Target, a cytochrome c7-like domain-containing protein from an Acidobacteriota bacterium: MLRQQHNLGYGLALAATSVLLWGLLKGRGPNYDPAAQSGPQEPGATSGVFTPAHPSLADAWRDFFNRRPAPEQPIAYTHKVHLVKVGMHCTDCHVGADTGPDARIPGVKVCMTCHQVIATDKPEIKKLAAYLQRGEEIPWQRVYGFTALAHLKFNHAPHIRASVDCKVCHGDMTQVTVAARSVDITMGFCIDCHKAKNASIDCTVCHF

Starting binder, a nanobody: EVQLVESGGGLVQAGGSLRLSCVASGITSPGSIMAWYRQPPGNERDWVATILRRSTLYADSVKGRFTVSRDNAKNTLYLQMNSLEPEDTATYYCWDNRYDIWGQGTLVTVSS

The site on the target combines a largely nonpolar patch (Val110, Thr113, Cys114, Val117, Ile118) with polar His89, Asp92 and Lys109. All structures and binding changes here come from a model's predictions, not from measurements. Numbering is sequential along each chain, with no antibody scheme. Every swap is made in the binder, on the best design so far, called the incumbent.

## Trial 1

CDR1's Ile33 rests against the target's Asp92. What does swapping isoleucine 33 to leucine do?

Result: It is predicted to be neutral and is not kept. Leucine grazes the target's Asp92, Val110 and Thr113, and the two isomers seem interchangeable here.

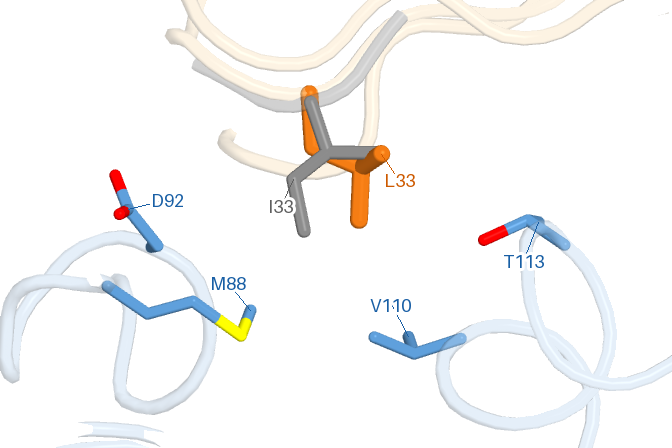
Isoleucine 33 (gray) to leucine (orange), with target Asp92, Val110 and Thr113 (blue). Each close-up shows one of several predicted models, with close polar atoms joined by dashes; the text counts only contacts that most of the models share.

## Trial 2

CDR2's Arg53 lies against the target's His89 and hydrogen-bonds to it. How does arginine 53 to leucine fare?

Result: Predicted affinity falls, so arginine stays. Leucine only brushes the target's Thr91, Asp92 and Val95, and its inability to form that hydrogen bond probably matters.

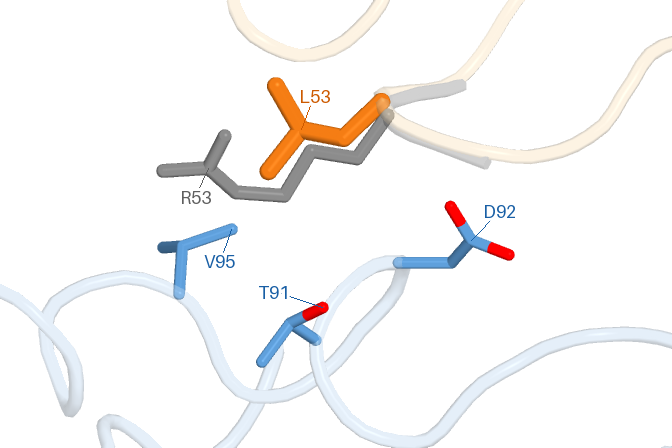
Arginine 53 to leucine, with target Thr91, Asp92 and Val95.

## Trial 3

Binder Leu57 covers target Cys114, Val117 and Ile118. In CDR3, Asn97 touches target Val110 and hydrogen-bonds to Asp92's backbone, while Arg98 meets target Val95 and salt-bridges target Asp98. What follows from leucine 57 to serine, asparagine 97 to isoleucine and arginine 98 to tyrosine?

Result: The variant greatly underperforms in silico and is dropped. It cannot be placed reliably on the target, perhaps because nonpolar and polar anchors go together.

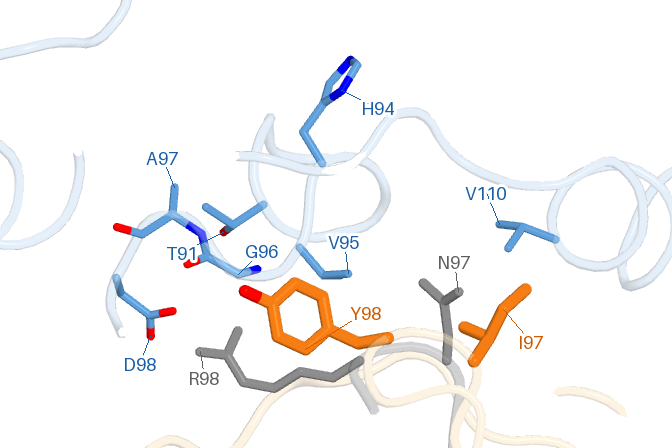
Asparagine 97 to isoleucine and arginine 98 to tyrosine, with target Val95, Asp98 and Val110.

## Trial 4

CDR3's Tyr99 has no consistent target contact. What about tyrosine 99 to proline?

Result: The swap is expected to reduce affinity, and tyrosine stays. Proline makes no lasting contact either, but its rigid backbone may distort the loop.

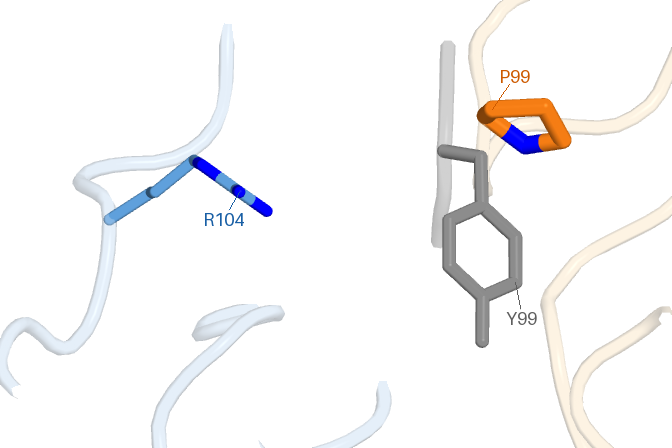
Tyrosine 99 to proline, with target Arg104.

## Trial 5

What happens with arginine 53 to valine, at the position bonded to the target's His89?

Result: Predicted affinity falls, and the incumbent stands. Valine leaves target His89 and just reaches Asp92. Like leucine, it probably lacks the length and polarity needed.

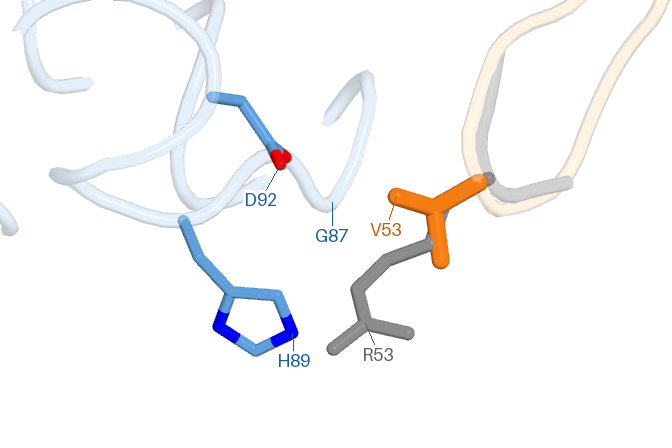
Arginine 53 to valine, with target Gly87, His89 and Asp92.

## Trial 6

In CDR2, Thr50 contacts target Thr113 and hydrogen-bonds to its backbone, Arg54 grazes target Gly87, and Tyr58 grazes target Val117. How do threonine 50 to tyrosine, arginine 54 to glutamate and tyrosine 58 to asparagine fare?

Result: Predicted affinity holds about level, and none is kept. Tyr50 lies on target Thr113 and Cys114 without the hydrogen bond, while binder Arg53 gains one to target Gly87's backbone. Gains and losses may cancel.

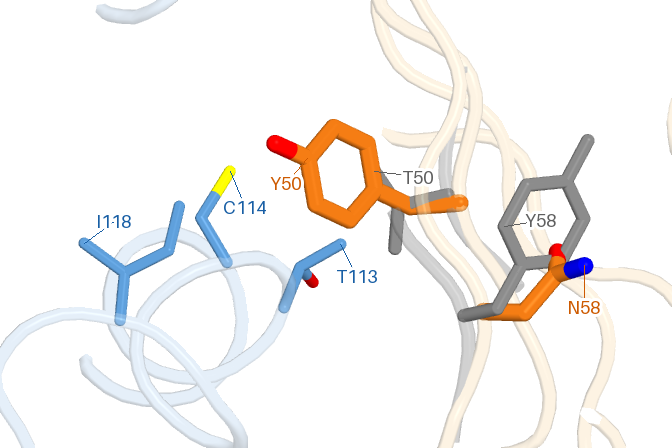
Threonine 50 to tyrosine and tyrosine 58 to asparagine, with target Thr113, Cys114 and Ile118.

## Trial 7

Binder Ser29 has no regular partner, Ile33 meets target Asp92, and Arg54 skims target Gly87. What comes of serine 29 to isoleucine, isoleucine 33 to leucine and arginine 54 to alanine?

Result: The variant outperforms the incumbent in silico and replaces it. Ile29 and Ala54 make no lasting contacts, and Leu33 only faint ones. Binder Leu52 trades target Cys114 for Asp92, but it also does so in trial 6, so the contacts leave the gain unexplained.

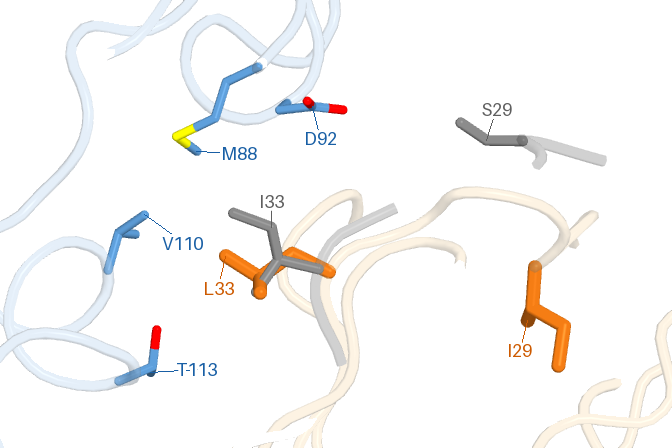
Isoleucine 33 to leucine and serine 29 to isoleucine, with target Asp92, Val110 and Thr113.

## Trial 8

CDR2's Leu52 now sits against target Met88 and Asp92. What does leucine 52 to isoleucine do?

Result: It is predicted to be deleterious and is dropped. Isoleucine keeps both partners, but binder Thr50 loosens from target Thr113, and Leu57 from target Val117. Branching nearer the backbone may nudge CDR2.

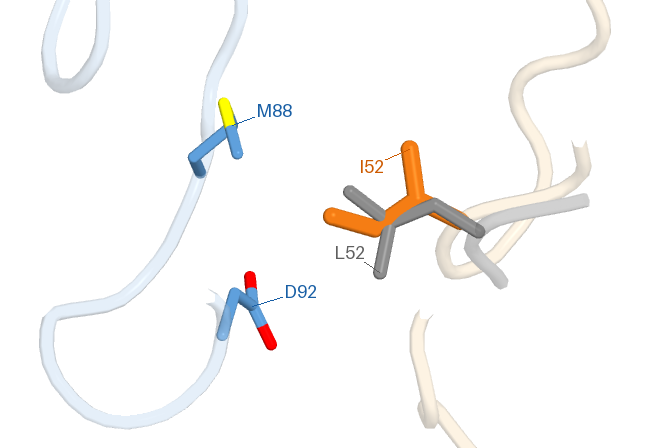
Leucine 52 to isoleucine, with target Met88 and Asp92.

## Trial 9

Binder Leu57 covers the nonpolar patch, Tyr58 skims it, and Asn97 hydrogen-bonds to target Asp92 and Arg104. What about leucine 57 to tyrosine, tyrosine 58 to leucine and asparagine 97 to leucine?

Result: Predicted affinity falls sharply, and the incumbent stays. No dependable arrangement emerges. Crowding at 57 or the missing amide at 97 could be responsible.

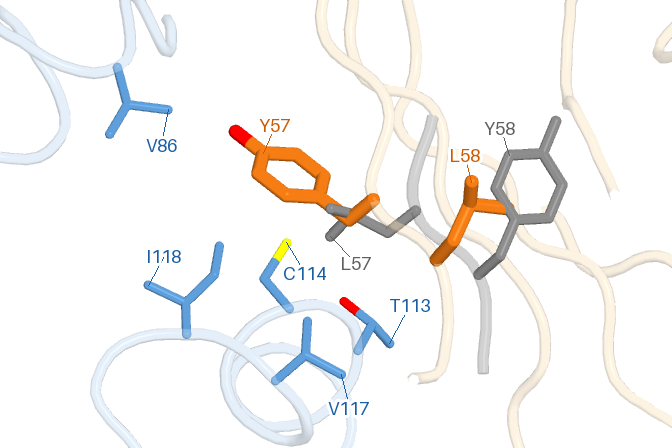
Leucine 57 to tyrosine and tyrosine 58 to leucine, with target Cys114, Val117 and Ile118.

## Trial 10

With those same contacts in play, how do leucine 57 to alanine, tyrosine 58 to serine and asparagine 97 to leucine fare?

Result: They are expected to reduce affinity greatly and are discarded. The binder's placement is again uncertain. Trials 3, 9 and 10 all replace both Leu57 and Asn97, suggesting that at least one is important.

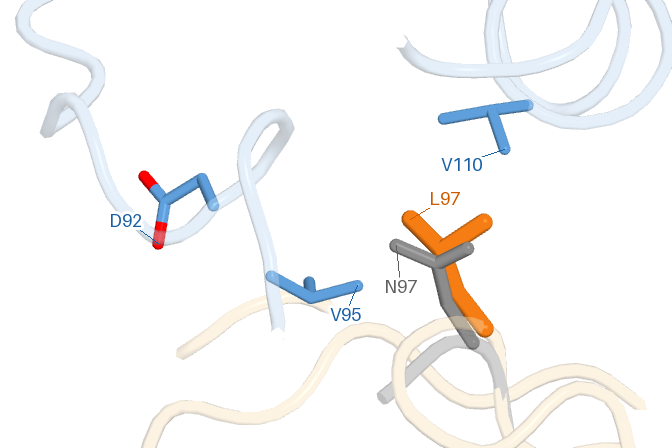
Asparagine 97 to leucine, with target Asp92, Val95 and Val110.

## Trial 11

Binder Leu33 lightly touches target Asp92, Val110 and Thr113. What follows from leucine 33 to phenylalanine?

Result: The variant underperforms badly in silico, so leucine stays. The ring presses on target Val110 and Thr113, but the binder shifts and its Thr50 loses the hydrogen bond. Phenylalanine is probably too bulky.

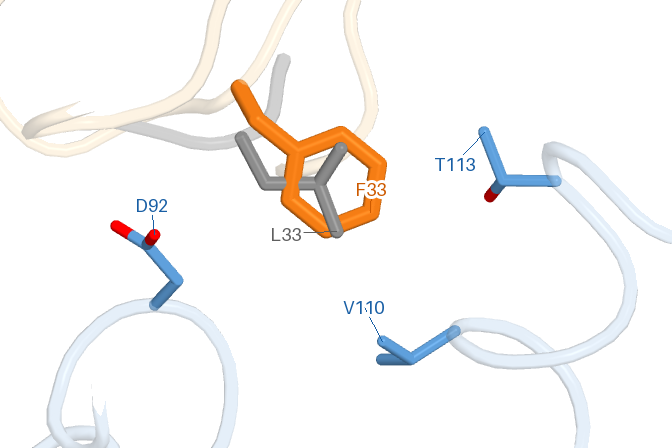
Leucine 33 to phenylalanine, with target Asp92, Val110 and Thr113.

## Trial 12

Binder Gly31 and Leu33 graze target Asp92, which Leu52 contacts along with target Met88. What do glycine 31 to alanine, leucine 33 to isoleucine and leucine 52 to proline do?

Result: The set is predicted to be strongly deleterious and is rejected. No trustworthy complex emerges. Proline may deform CDR2, though its effect is not isolated.

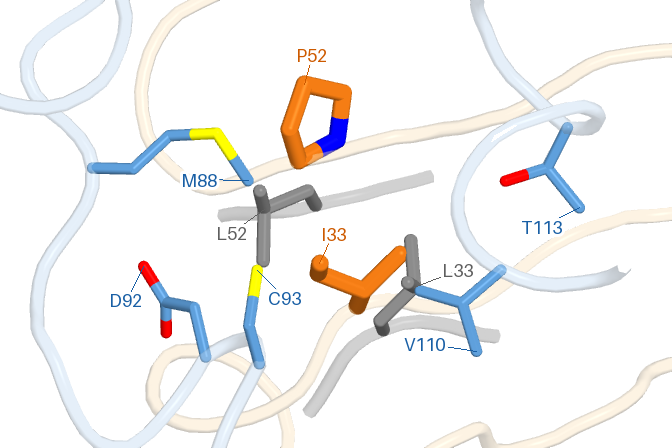
Leucine 33 to isoleucine and leucine 52 to proline, with target Met88, Asp92 and Thr113.

## Trial 13

Binder Thr50 bonds to target Thr113, Trp95 lies across target Lys109 and Thr113, and Arg98's backbone bonds to target Arg104. What about threonine 50 to leucine, tryptophan 95 to glutamate and arginine 98 to glutamine?

Result: Predicted affinity falls steeply, and none is kept. The binder moves, Leu50 and Glu95 merely skim the target, and Gln98 has no stable partner. Replacing a broad ring with a charge beside the nonpolar patch plausibly contributes.

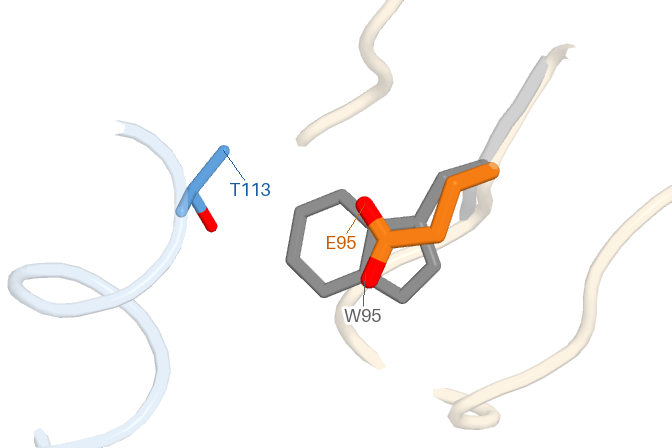
Tryptophan 95 to glutamate, with target Thr113.

## Trial 14

Binder Leu33 and Tyr58 brush the patch that Leu57 covers. How do leucine 33 to methionine, leucine 57 to phenylalanine and tyrosine 58 to phenylalanine fare?

Result: They underperform in silico, leaving the incumbent in place. Met33 rests on target Val110 and Phe58 still grazes target Val117, which Phe57 loses. A flat ring may fit less well than leucine.

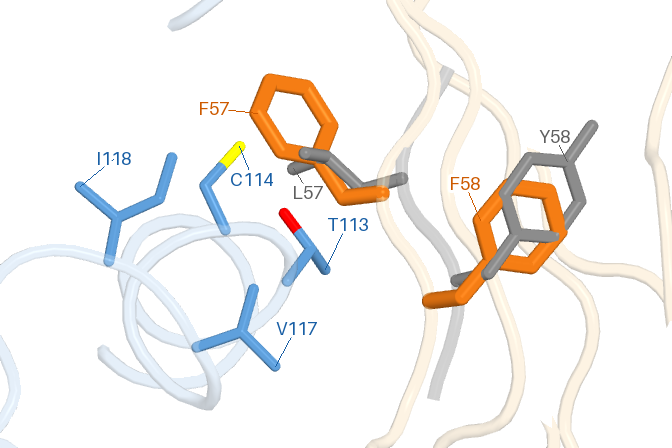
Leucine 57 and tyrosine 58 each to phenylalanine, with target Cys114, Val117 and Ile118.

## Trial 15

Binder Gly31 and Leu52 border target Asp92, and Asp100 salt-bridges target Lys109. What comes of glycine 31 to threonine, leucine 52 to threonine and aspartate 100 to arginine?

Result: A large fall in predicted affinity rules them out. The complex is too uncertain to interpret, but arginine may repel the lysine that aspartate attracts.

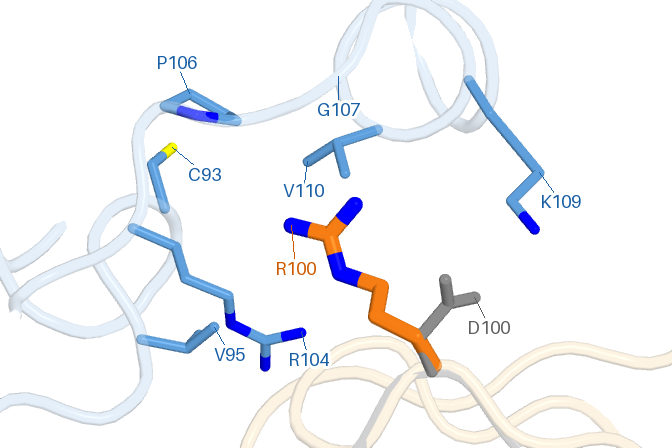
Aspartate 100 to arginine, with target Arg104, Lys109 and Val110.

## Trial 16

Binder Gly31 grazes target Asp92, Asn97 bonds to it, and Asp100 pairs with target Lys109. What about glycine 31 to lysine, asparagine 97 to serine and aspartate 100 to threonine?

Result: These swaps are predicted to be highly deleterious and are dropped. The binder finds no reliable placement, possibly because CDR3 gives up both an amide and a charge.

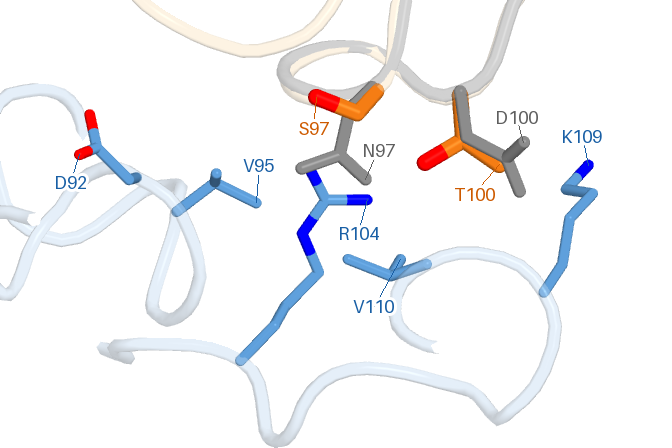
Asparagine 97 to serine and aspartate 100 to threonine, with target Asp92, Arg104 and Lys109.

## Trial 17

CDR1's Pro30 has no consistent target contact. What does proline 30 to serine do?

Result: Predicted affinity rises, and this variant becomes the incumbent. Serine has no regular partner either, so contacts offer no explanation. A freer backbone may help CDR1 settle.

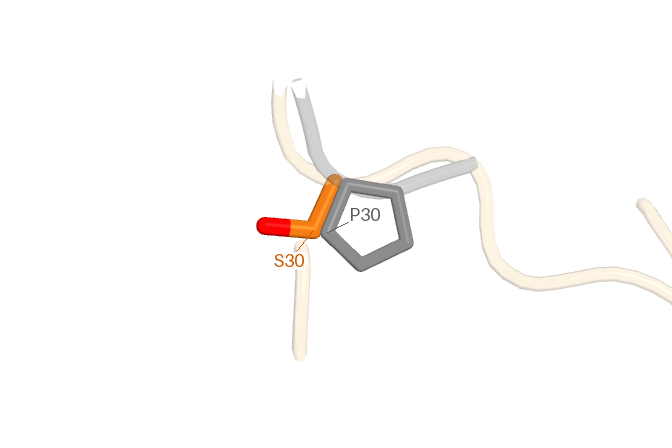
Proline 30 to serine, with no target residue near enough to draw.

## Trial 18

Binder Leu33 still skims target Asp92, Val110 and Thr113. How does leucine 33 to glutamate fare?

Result: It is expected to reduce affinity severely and is not kept. Glutamate grazes the same residues, but the binder shifts and loses its Thr50 hydrogen bond. Repulsion from target Asp92 is a likely cause.

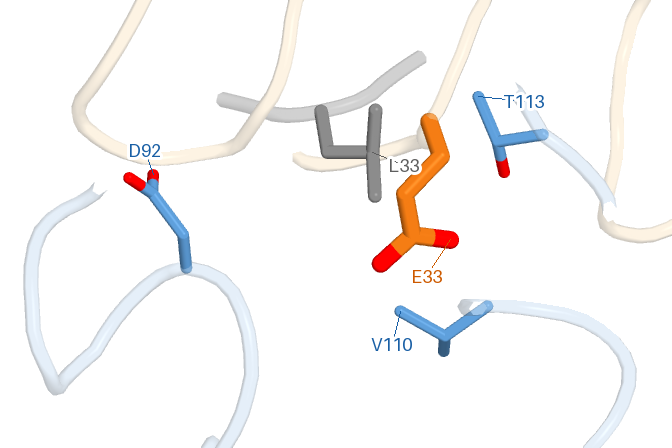
Leucine 33 to glutamate, with target Asp92, Val110 and Thr113.

## What does this target want?

The best design overall comes from trial 17: EVQLVESGGGLVQAGGSLRLSCVASGITISGSLMAWYRQPPGNERDWVATILRASTLYADSVKGRFTVSRDNAKNTLYLQMNSLEPEDTATYYCWDNRYDIWGQGTLVTVSS

It carries serine 29 to isoleucine, proline 30 to serine, isoleucine 33 to leucine and arginine 54 to alanine. It far outperforms the start in silico, with an interface modelled at moderate confidence.

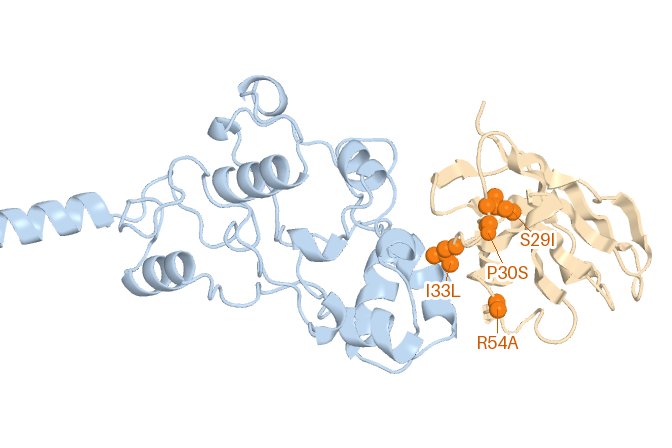
The final complex, target pale blue and binder pale orange, with changed side chains as orange spheres.

The predictions favor a nonpolar center with polar anchors around it. In the binder, single swaps support leucine at 52 against target Met88, long, polar arginine at 53 by target His89 and Asp92, and a medium aliphatic residue at 33. Grouped swaps suggest keeping Leu57 and Trp95 on the nonpolar patch, Asn97 at target Asp92's backbone and Asp100 opposite target Lys109. Binder Thr50 bonds to target Thr113, though one combination tolerates tyrosine there. Framework Trp47 and Trp102 also line the interface but are untested.

The predictions disfavor an aromatic ring or negative charge at 33, shorter nonpolar residues at 53, isoleucine at 52 and proline at 99. Their gains come from the edge of the interface, with the central residues left in place.